Scientist: The target is a DJ-1/PfpI domain-containing protein from Archaea. What chemical problem does its binding site pose?

Colleague: It is a mixed surface. Greasy side chains, including a phenylalanine, a leucine and prolines, sit close to lysine and arginine, with polar loop backbone between them. A binder has to cover the greasy part without leaving the charged and polar parts poorly matched. Everything here, structures and outcomes alike, is computed rather than measured, and could be wrong.

Target sequence: MRMLIFLPPVDFREESLSTLKLFFDRWGIGYSTTSYTKSECRGKHGASVKPDVHTANVDVHDYDGIVFLDGDGVDTSRLYEFRPLLDLAMVFDNAGKQIWAIGNAVKIVARANIIKGKELSMPKNEETLRLVRLFHGEPSPSSYKISGNLVTISSGPAIESSIDSILSDLNIK

Scientist: And the binder is a 67-residue, three-helix miniprotein. Its first helix supplies most of the modelled contacts, and its second adds a few.

Starting design: NREDIFERQMAVLIRASRLKKRVEKADGEKREEAIELLERIRRKLFNGSDDEEEYERLFREAEEVIQ

A model of the two together, with the target as the first chain:
């Protein structure tokens, strides 16, 4: 199994990335990082990560799913208004691949119009709630939710307490 | 190539987002004029434009308005 992790080019949440890598390693899940830069993504606290593949070169058939990582950069760069990123989400969804959204990255999958009729976990704030309802998603108070191929985790801090249950429920080895 | 185009468009997105923070501090009438210019940038970006000269012109005009 191989997952693609999309990093905001600036201000991604470093702890979310390291937590995902730790648990994916434990479960024997391969992963690659991607973003819209040939150079390095910058984490909120100064981490520097060169993506394994530029997002323009992503082939959906190389992966079993995509994770949209959280971080202040999702909001401060307004990544959910970047059409190529929304199109990427739709390409993975159309291929029946796993779609994971963490925290504020849920706005990306909402704006991609792939949440209709699905329950999802999300940050508890009015902006996110309004957007999720606008795109006909169903907010859940749970720290995570699995709705078909859509996996949502309410926040970056919720990854550590949720990810073992998520991977077990998906029957991933 | 698509890699270069998307990288340039992402840079436009980030630059526009940073300028928006400065625009929020501008005087009322100057703020409205700069907001219109930023909305033009946003629409062109959403429609897939990679016209660097046009983006640079719009950004410079918006920056001049709020100085």
């Amino acid at each position: 199994m191989r997952m693609l992790i999309f990093l905001p080019p600036v201000d991604f949440r470093e702890e979310s990335l390291s937590t995902l890598k730790l648990f994916f390693d434990r479960w024997g899940i391969g992963y690659s990082t991607t973003s819209y830069t040939k150079s390095e993504c910058r984490g909120k606290h100064g981490a520097s990560v060169k993506p394994d593949v530029h997002t323009a070169n992503v082939d959906v058939h190389d992966y079993d799913g995509i994770v949209f990582l959280d971080g202040d950069g999702v909001d401060t760069s307004r990544l959910y208004e970047f059409r190529p990123l929304l199109d990427l989400a739709m390409v993975f969804d159309n291929a029946g691949k796993q779609i994971w959204a963490i925290g504020n990255a849920v706005k990306i999958v909402a704006r991609a119009n792939i949440i209709k009729g699905k329950e999802l976990s999300m940050p508890k704030n009015e902006e996110t709630l309004r957007l999720v309802r606008l795109f006909h998603g169903e907010p859940s108070p749970s720290s995570y939710k699995i709705s078909g191929n859509l996996v949502t985790i309410s926040s970056g801090p919720a990854i550590e307490s949720s990810i073992d249950s998520i991977l077990s429920d998906l029957n991933i080895k | 190539n698509r890699e270069d185009i998307f990288e340039r468009q992402m840079a436009v997105l980030i630059r526009a987002s940073r300028l928006k923070k400065r625009v929020e501090k501008a005087d009322g009438e100057k703020r409205e004029e700069a907001i219109e210019l930023l909305e033009r940038i946003r629409r062109k970006l959403f429609n897939g434009s990679d016209d660097e000269e046009e983006y640079e012109r719009l950004f410079r005009e918006a920056e001049e308005v709020i100085q």

Scientist: Begin on helix 1 of the binder, with Glu3→Lys. That turns a negative side chain into a positive one.

Colleague: Predicted binding is much weaker, so the starting design remains the best design so far. Glu3 lies against the target's Lys38 and His54 and hydrogen-bonds to Asn57. Lys3 still touches Lys38 and His54 and adds Ala56, but the Asn57 hydrogen bond is gone. A likely reason is that a positive side chain is a poor neighbour for Lys38.

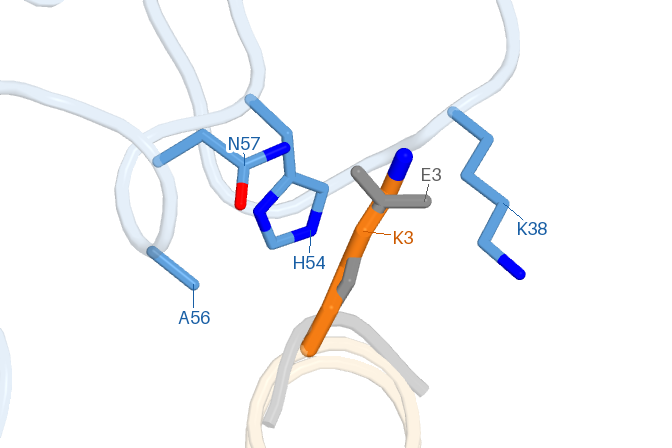
Close-up of Glu3→Lys, with the old side chain gray, the new one orange, and the target's Lys38, His54, Ala56 and Asn57 blue. These views use one predicted model apiece and draw its polar contacts as dashes; the text goes by what most predictions agree on, which may be fewer bonds.

Scientist: Next, a double variant, also on helix 1: Arg2→Leu with Leu13→Arg. One position loses a charge and the other gains one.

Colleague: It underperforms in silico by a wide margin, and neither substitution is kept. Arg2 hydrogen-bonds to the backbone of the target's Ala56, while Leu2 hardly reaches that residue. Leu13 sits on Leu79 and Phe82. Arg13 keeps Phe82 and hydrogen-bonds to the backbone of Arg78 and Glu81, but loses Leu79. Perhaps charge suits this greasy spot badly, though the pair can't be separated.

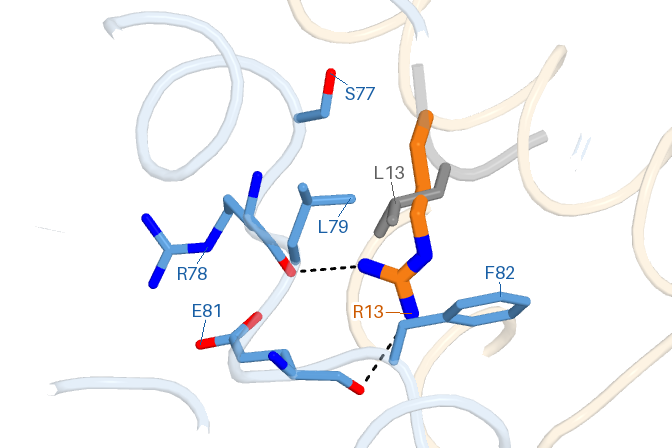
Close-up of Leu13→Arg, with the target's Ser77, Arg78, Leu79, Glu81 and Phe82.

Scientist: What about Leu45→Ile on helix 2? The side chain stays greasy and only its shape changes.

Colleague: The modelled interaction gets weaker, so Leu45 stays. Leu45 has no lasting contact with the target, whereas Ile45 touches Phe82. Elsewhere, the binder's Leu13 loses Leu79 and Ser17 loses its contacts with Ser77, although Glu39 gains a salt bridge with Arg78. With gains and losses mixed like this, the contacts don't settle the cause.

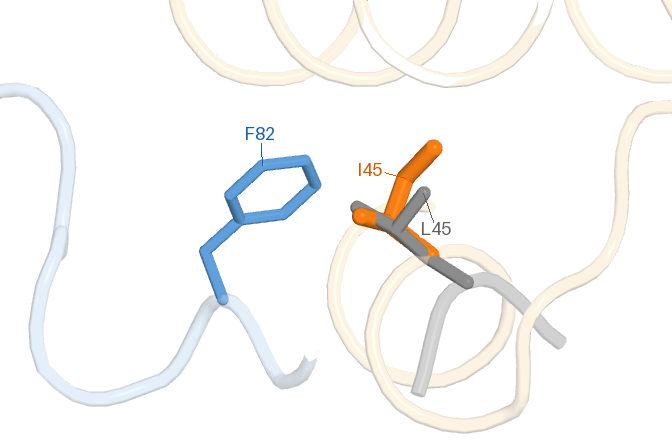
Close-up of Leu45→Ile, with the target's Phe82.

Scientist: Back to helix 1 for Phe6→Glu, which trades a large aromatic ring for a negative charge.

Colleague: The predicted effect is positive, and this variant becomes the best design so far. Phe6 rests on the target's Tyr36, Ala56 and Pro84, and Glu6 touches the same three. The only other change is that the binder's Ile14 now meets Pro9. Contacts this similar don't explain the gain, and none of them shows a charged partner for Glu6.

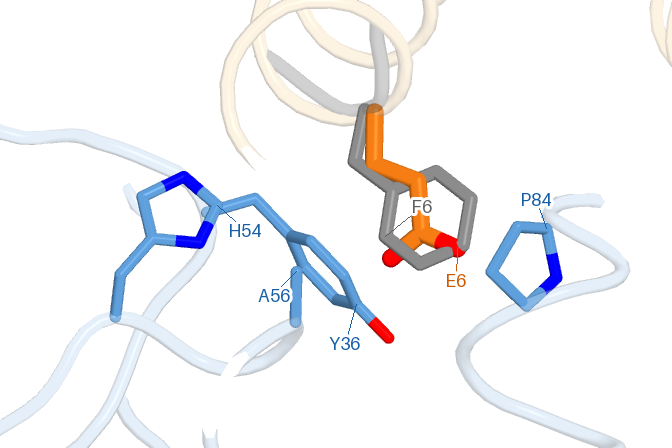
Close-up of Phe6→Glu, with the target's Tyr36, His54, Ala56 and Pro84.

Scientist: With Glu6 carried forward, try its neighbour: Glu7→Tyr, an aromatic ring in place of a charge.

Colleague: Predicted binding drops sharply, and Glu7 is retained. Glu7 hydrogen-bonds to the target's Thr37 and to the backbone of Lys38, and packs against both residues. Tyr7 keeps the packing but neither hydrogen bond. The binder's Glu3 also loses Lys38, and Glu6 loses Ala56. The missing hydrogen bonds probably matter, since the packing on this loop survives.

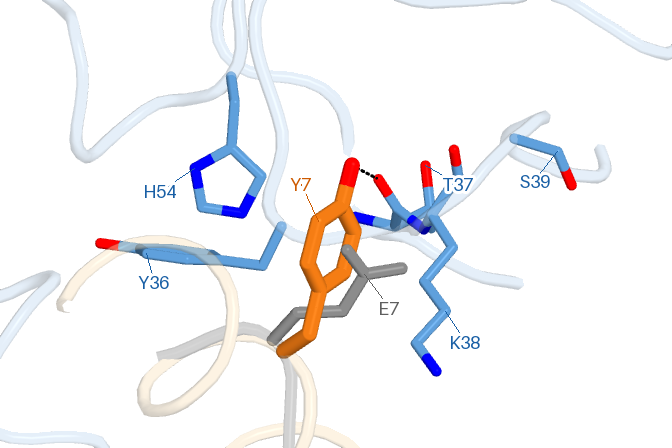
Close-up of Glu7→Tyr, with the target's Tyr36, Thr37, Lys38, Ser39 and His54.

Scientist: Leu13→Phe keeps that position greasy but makes it bigger and aromatic.

Colleague: This one is far weaker by prediction, so Leu13 stays put. Leu13 packs on the target's Leu79 and Phe82. Phe13 holds on to Phe82 but swaps Leu79 for Arg78 and Glu81. The larger ring may simply be too big to sit where leucine does, which would push it from a greasy neighbour toward charged ones.

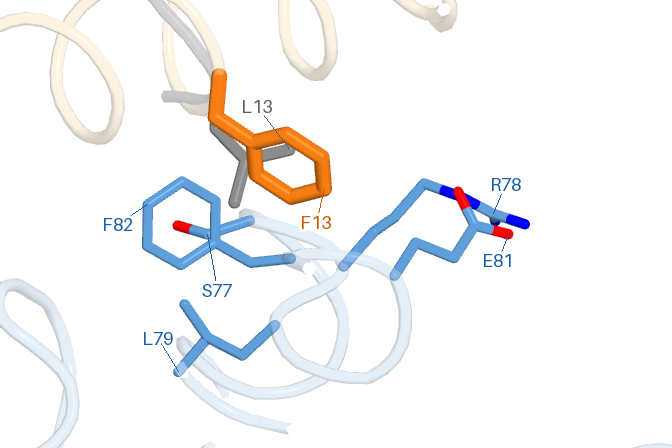
Close-up of Leu13→Phe, with the target's Ser77, Arg78, Leu79, Glu81 and Phe82.

Scientist: Then Met10→Gln, similar in length but polar.

Colleague: The modelled interaction gets much weaker, and Met10 remains. Met10 covers Pro9, Tyr36, Leu79 and Phe82 of the target. Gln10 keeps only Tyr36 and Phe82 from that set, though it gains hydrogen bonds to Tyr36 and to the backbone of Ser77. Those gains evidently don't compensate in the prediction, plausibly because a polar side chain is a poor match for a greasy patch.

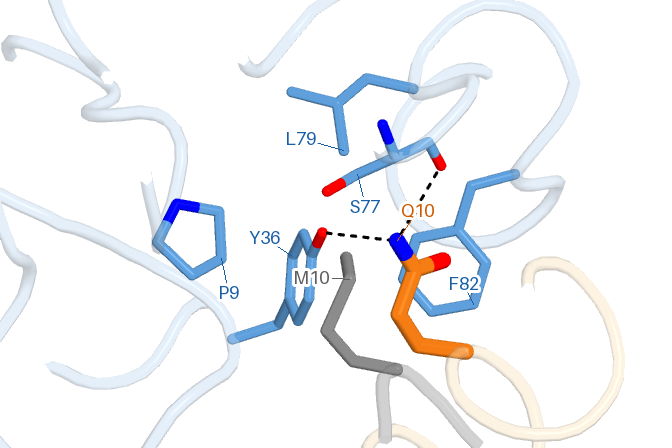
Close-up of Met10→Gln, with the target's Pro9, Tyr36, Ser77, Leu79 and Phe82.

Scientist: Another pair on helix 1: Glu7→Asp with Gln9→Glu. The first shortens an acid, and the second adds a charge.

Colleague: It underperforms in silico, and by a lot, so the best design so far is unchanged. Before the substitutions, Glu7 holds Thr37 and Lys38, and Gln9 lies on Phe82. Afterwards the model can't place either new side chain reliably, so there are no contacts to interpret and no way to divide the loss between them.

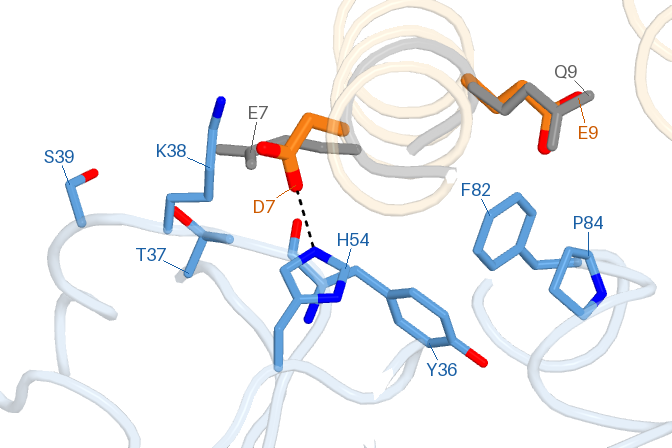
Close-up of Glu7→Asp and Gln9→Glu, with the target's Tyr36, Thr37, Lys38, Ser39, His54, Phe82 and Pro84.

Scientist: Here is Glu7→Asp again, this time with Glu3→Ala.

Colleague: Again the predicted effect is strongly negative, and both glutamates stay. Ala3 touches only His54, giving up Lys38 and the hydrogen bond to Asn57. Asp7 hydrogen-bonds to His54 and to the backbone of Thr37, but no longer contacts Lys38. Both changes pull acidic side chains away from that lysine, which may be the cost. How much each contributes remains open.

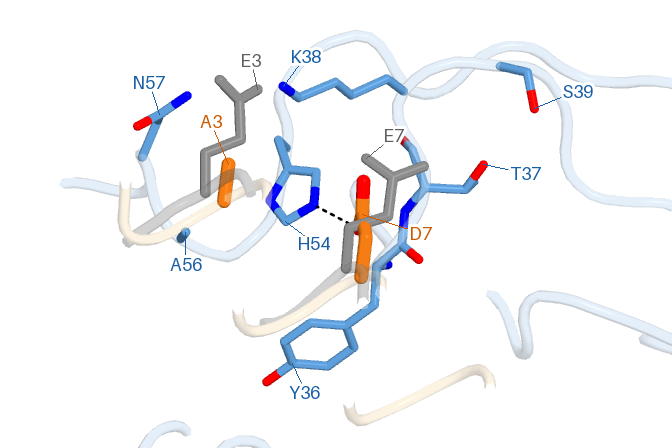
Close-up of Glu7→Asp and Glu3→Ala, with the target's Tyr36, Thr37, Lys38, Ser39, His54, Ala56 and Asn57.

Scientist: Return to position 6, with Glu6→Leu. The charge goes and a greasy side chain comes in.

Colleague: Predicted binding is about the same, so Glu6 is kept. Leu6 covers the target's Tyr36, Ala56 and Pro84 just as Glu6 does, and adds His54. Meanwhile the binder's Ile14 loses Pro9 and Ser17 picks up Arg78. Since an uncharged residue does as well here, the negative charge is probably not what matters at this position.

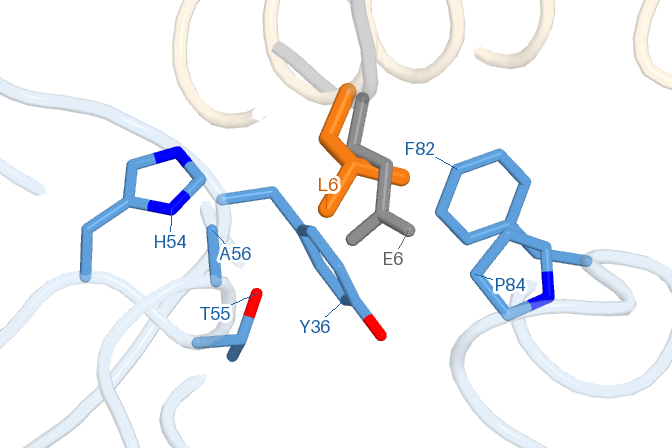
Close-up of Glu6→Leu, with the target's Tyr36, His54, Thr55, Ala56, Phe82 and Pro84.

Scientist: Does Glu3→Lys behave differently now that residue 6 is Glu?

Colleague: No, predicted binding is still far weaker, and Glu3 stays. Lys3 touches His54 and Ala56, losing both Lys38 and the hydrogen bond to Asn57. The binder's Glu6 also loses Ala56. The same inference holds as before: near the target's Lys38, a second positive charge is unwelcome.

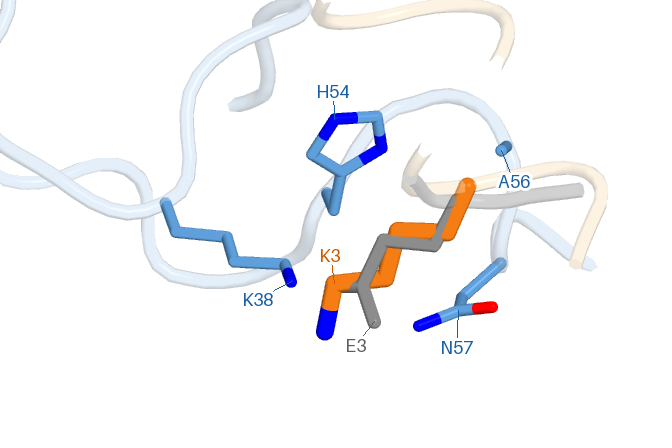
Close-up of Glu3→Lys in the design carrying Glu6, with the target's Lys38, His54, Ala56 and Asn57.

Scientist: Now a pair spanning two helices: Gln9→Glu on helix 1 and Phe46→Leu on helix 2.

Colleague: The modelled interaction weakens greatly, and neither substitution is carried forward. Glu9 stays on Phe82, as Gln9 does. Phe46 packs against the target's Arg83, but Leu46 loses it and only grazes Glu81. The smaller side chain may reach less of the surface. Even so, Gln9→Glu is present too, so the loss can't be pinned on position 46.

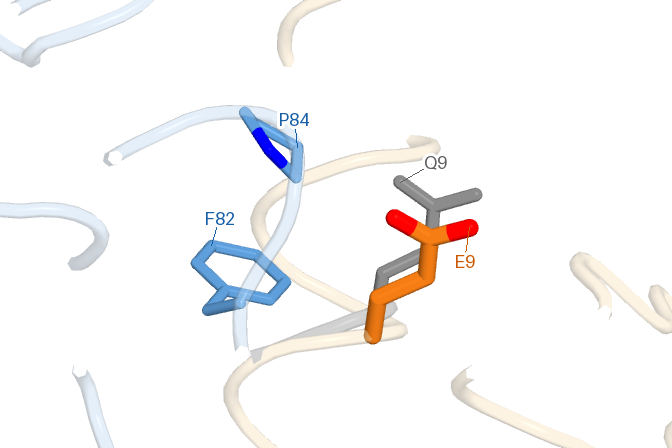
Close-up of Gln9→Glu, with the target's Phe82 and Pro84.

Scientist: Glu7→Leu, on its own, replaces the acid with a greasy side chain.

Colleague: It is much worse in the predictions, so Glu7 holds its place. Leu7 still packs on Thr37 and Lys38, but the hydrogen bonds to Thr37 and to the Lys38 backbone vanish. Tyr7 shows the same pattern. The likely reading is that this loop needs a polar partner, and that greasy contact alone is not enough.

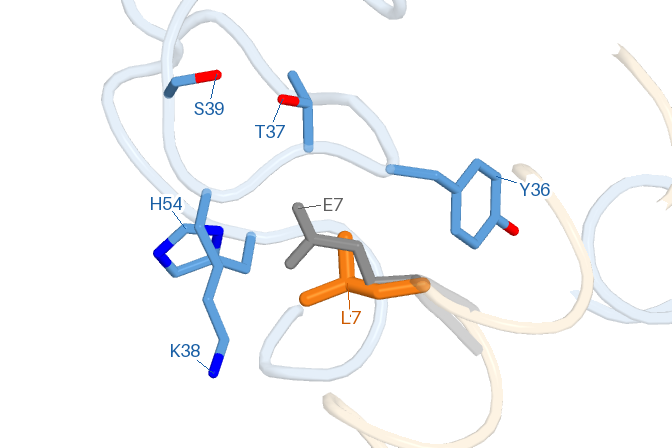
Close-up of Glu7→Leu, with the target's Tyr36, Thr37, Lys38, Ser39 and His54.

Scientist: And Glu6→Ala, which trims that side chain almost to nothing?

Colleague: Predicted binding hardly moves, and Glu6 remains in the best design so far. Ala6 touches only Tyr36, without the Ala56 and Pro84 contacts that Glu6 makes. Losing them at so little predicted cost suggests that position 6 contributes little through its side chain.

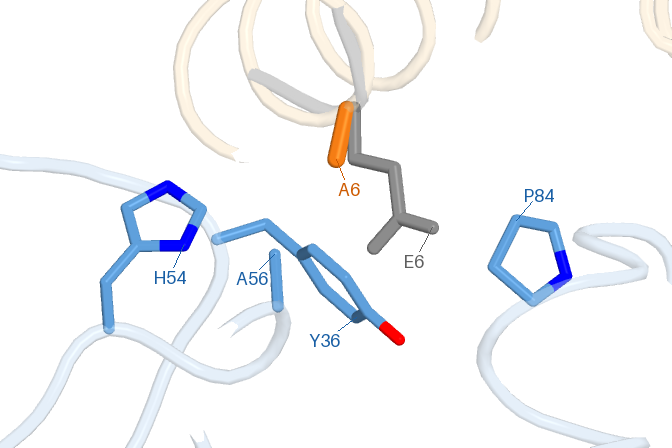
Close-up of Glu6→Ala, with the target's Tyr36, His54, Ala56 and Pro84.

Scientist: Over to helix 2 for Arg42→Met with Phe46→Trp. One removes a positive charge, and the other enlarges an aromatic ring.

Colleague: This variant outperforms in silico and becomes the best design so far, with both substitutions carried forward. Arg42 only grazes the target's Glu81, while Met42 packs on it. Phe46 packs on Arg83. Trp46 does too, adds Leu86, and makes a hydrogen bond to Arg83 through its own backbone. The binder's Ser17 and Lys20 also settle on Arg78. The larger aromatic surface may help, but the two changes share the credit.

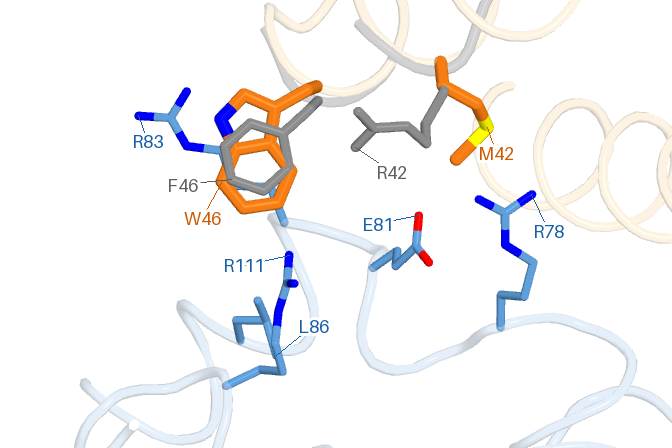
Close-up of Phe46→Trp and Arg42→Met, with the target's Arg78, Glu81, Arg83, Leu86 and Arg111.

Scientist: On that design, take Ala62→Val on helix 3, a slightly bulkier side chain.

Colleague: The prediction stays level, so Ala62 is kept. Neither Ala62 nor Val62 has a lasting contact with the target. Small shifts appear elsewhere: Met42 gains Arg78 and Trp46 gains Glu81, while Glu3 loses its salt bridge with Lys38 and Lys20 loses Arg78. A position this far from the target would be expected to have little direct effect.

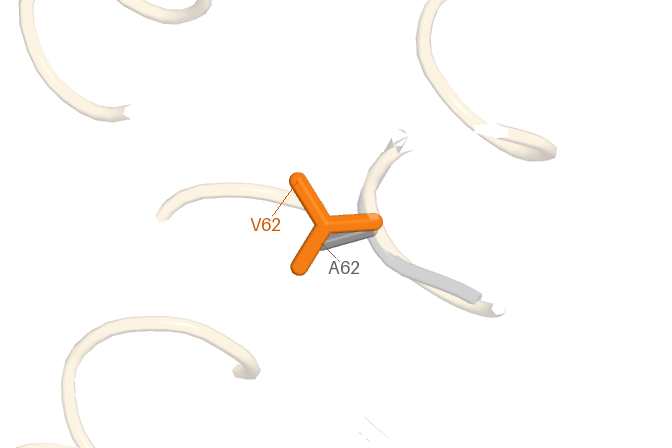
Close-up of Ala62→Val, where no target residue is close enough to be drawn.

Scientist: And Ile14→Val on helix 1, which is smaller by one carbon?

Colleague: Predicted binding is weaker, and Ile14 stays. Ile14 makes only light contact with the target's Pro9 and Ser77, and Val14 keeps just the light touch on Ser77. The binder's Glu7 also loses Tyr36. The shorter side chain probably gives up a little greasy contact at the edge of the patch.

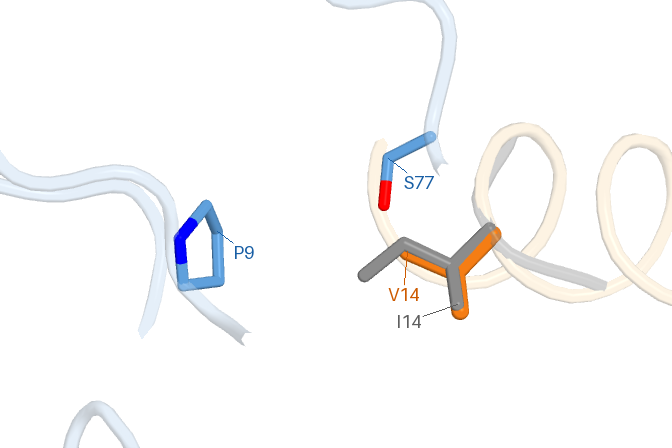
Close-up of Ile14→Val, with the target's Pro9 and Ser77.

Scientist: So which design ends up ahead overall?

Colleague: The one carrying Phe6→Glu, Arg42→Met and Phe46→Trp. Its predicted binding is far stronger than the starting design's, and the model is confident about its interface.

Final design: NREDIEERQMAVLIRASRLKKRVEKADGEKREEAIELLERIMRKLWNGSDDEEEYERLFREAEEVIQ

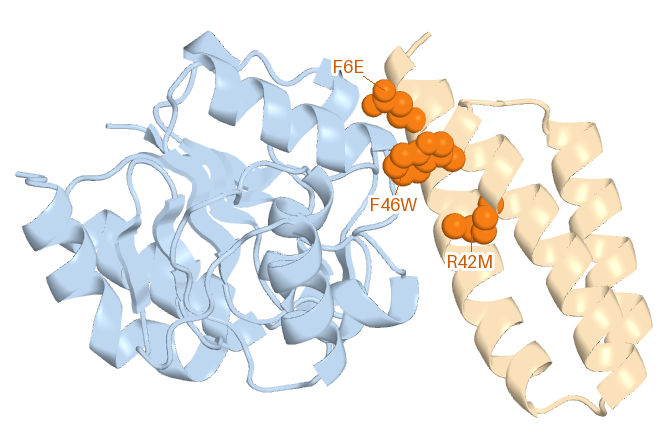
The whole final complex, with the target pale blue, the binder pale orange, and the side chains that differ from the start shown as orange spheres.

Scientist: What does this target want from a binder, then?

Colleague: The predictions favor acids facing the target's Lys38 loop. Glu7 matters most clearly: Tyr and Leu each lose its hydrogen bonds and fare far worse alone, and Asp fares far worse in both pairs that include it. Glu3 should not become Lys, and Ala there is doubtful, having been tried only alongside Glu7→Asp. Asp4 forms a salt bridge with Lys38 but is never varied.

Scientist: And the greasy patch?

Colleague: It favors Met10 over Gln, and Leu13 over the bulkier Phe. Arg13 also looks poor, though it comes paired with the loss of Arg2, whose hydrogen bond to the Ala56 backbone seems worth keeping. Ile14 is better than Val. Gln9 sits on Phe82, and Glu there appears only in losing pairs, so its own effect is unknown.

On helix 2, the predictions favor a large aromatic at position 46, against Arg83 and Leu86, together with Met42 beside Glu81. Those two are never separated. Leu45 is better left alone, even without a target contact of its own.

Position 6 is forgiving: Glu, Leu and Ala come out about equal, and only the original Phe does worse. Position 62 tolerates Val. What to avoid, then, is positive charge near Lys38, polar side chains on the greasy patch, and any swap at position 7 that gives up its hold on the loop.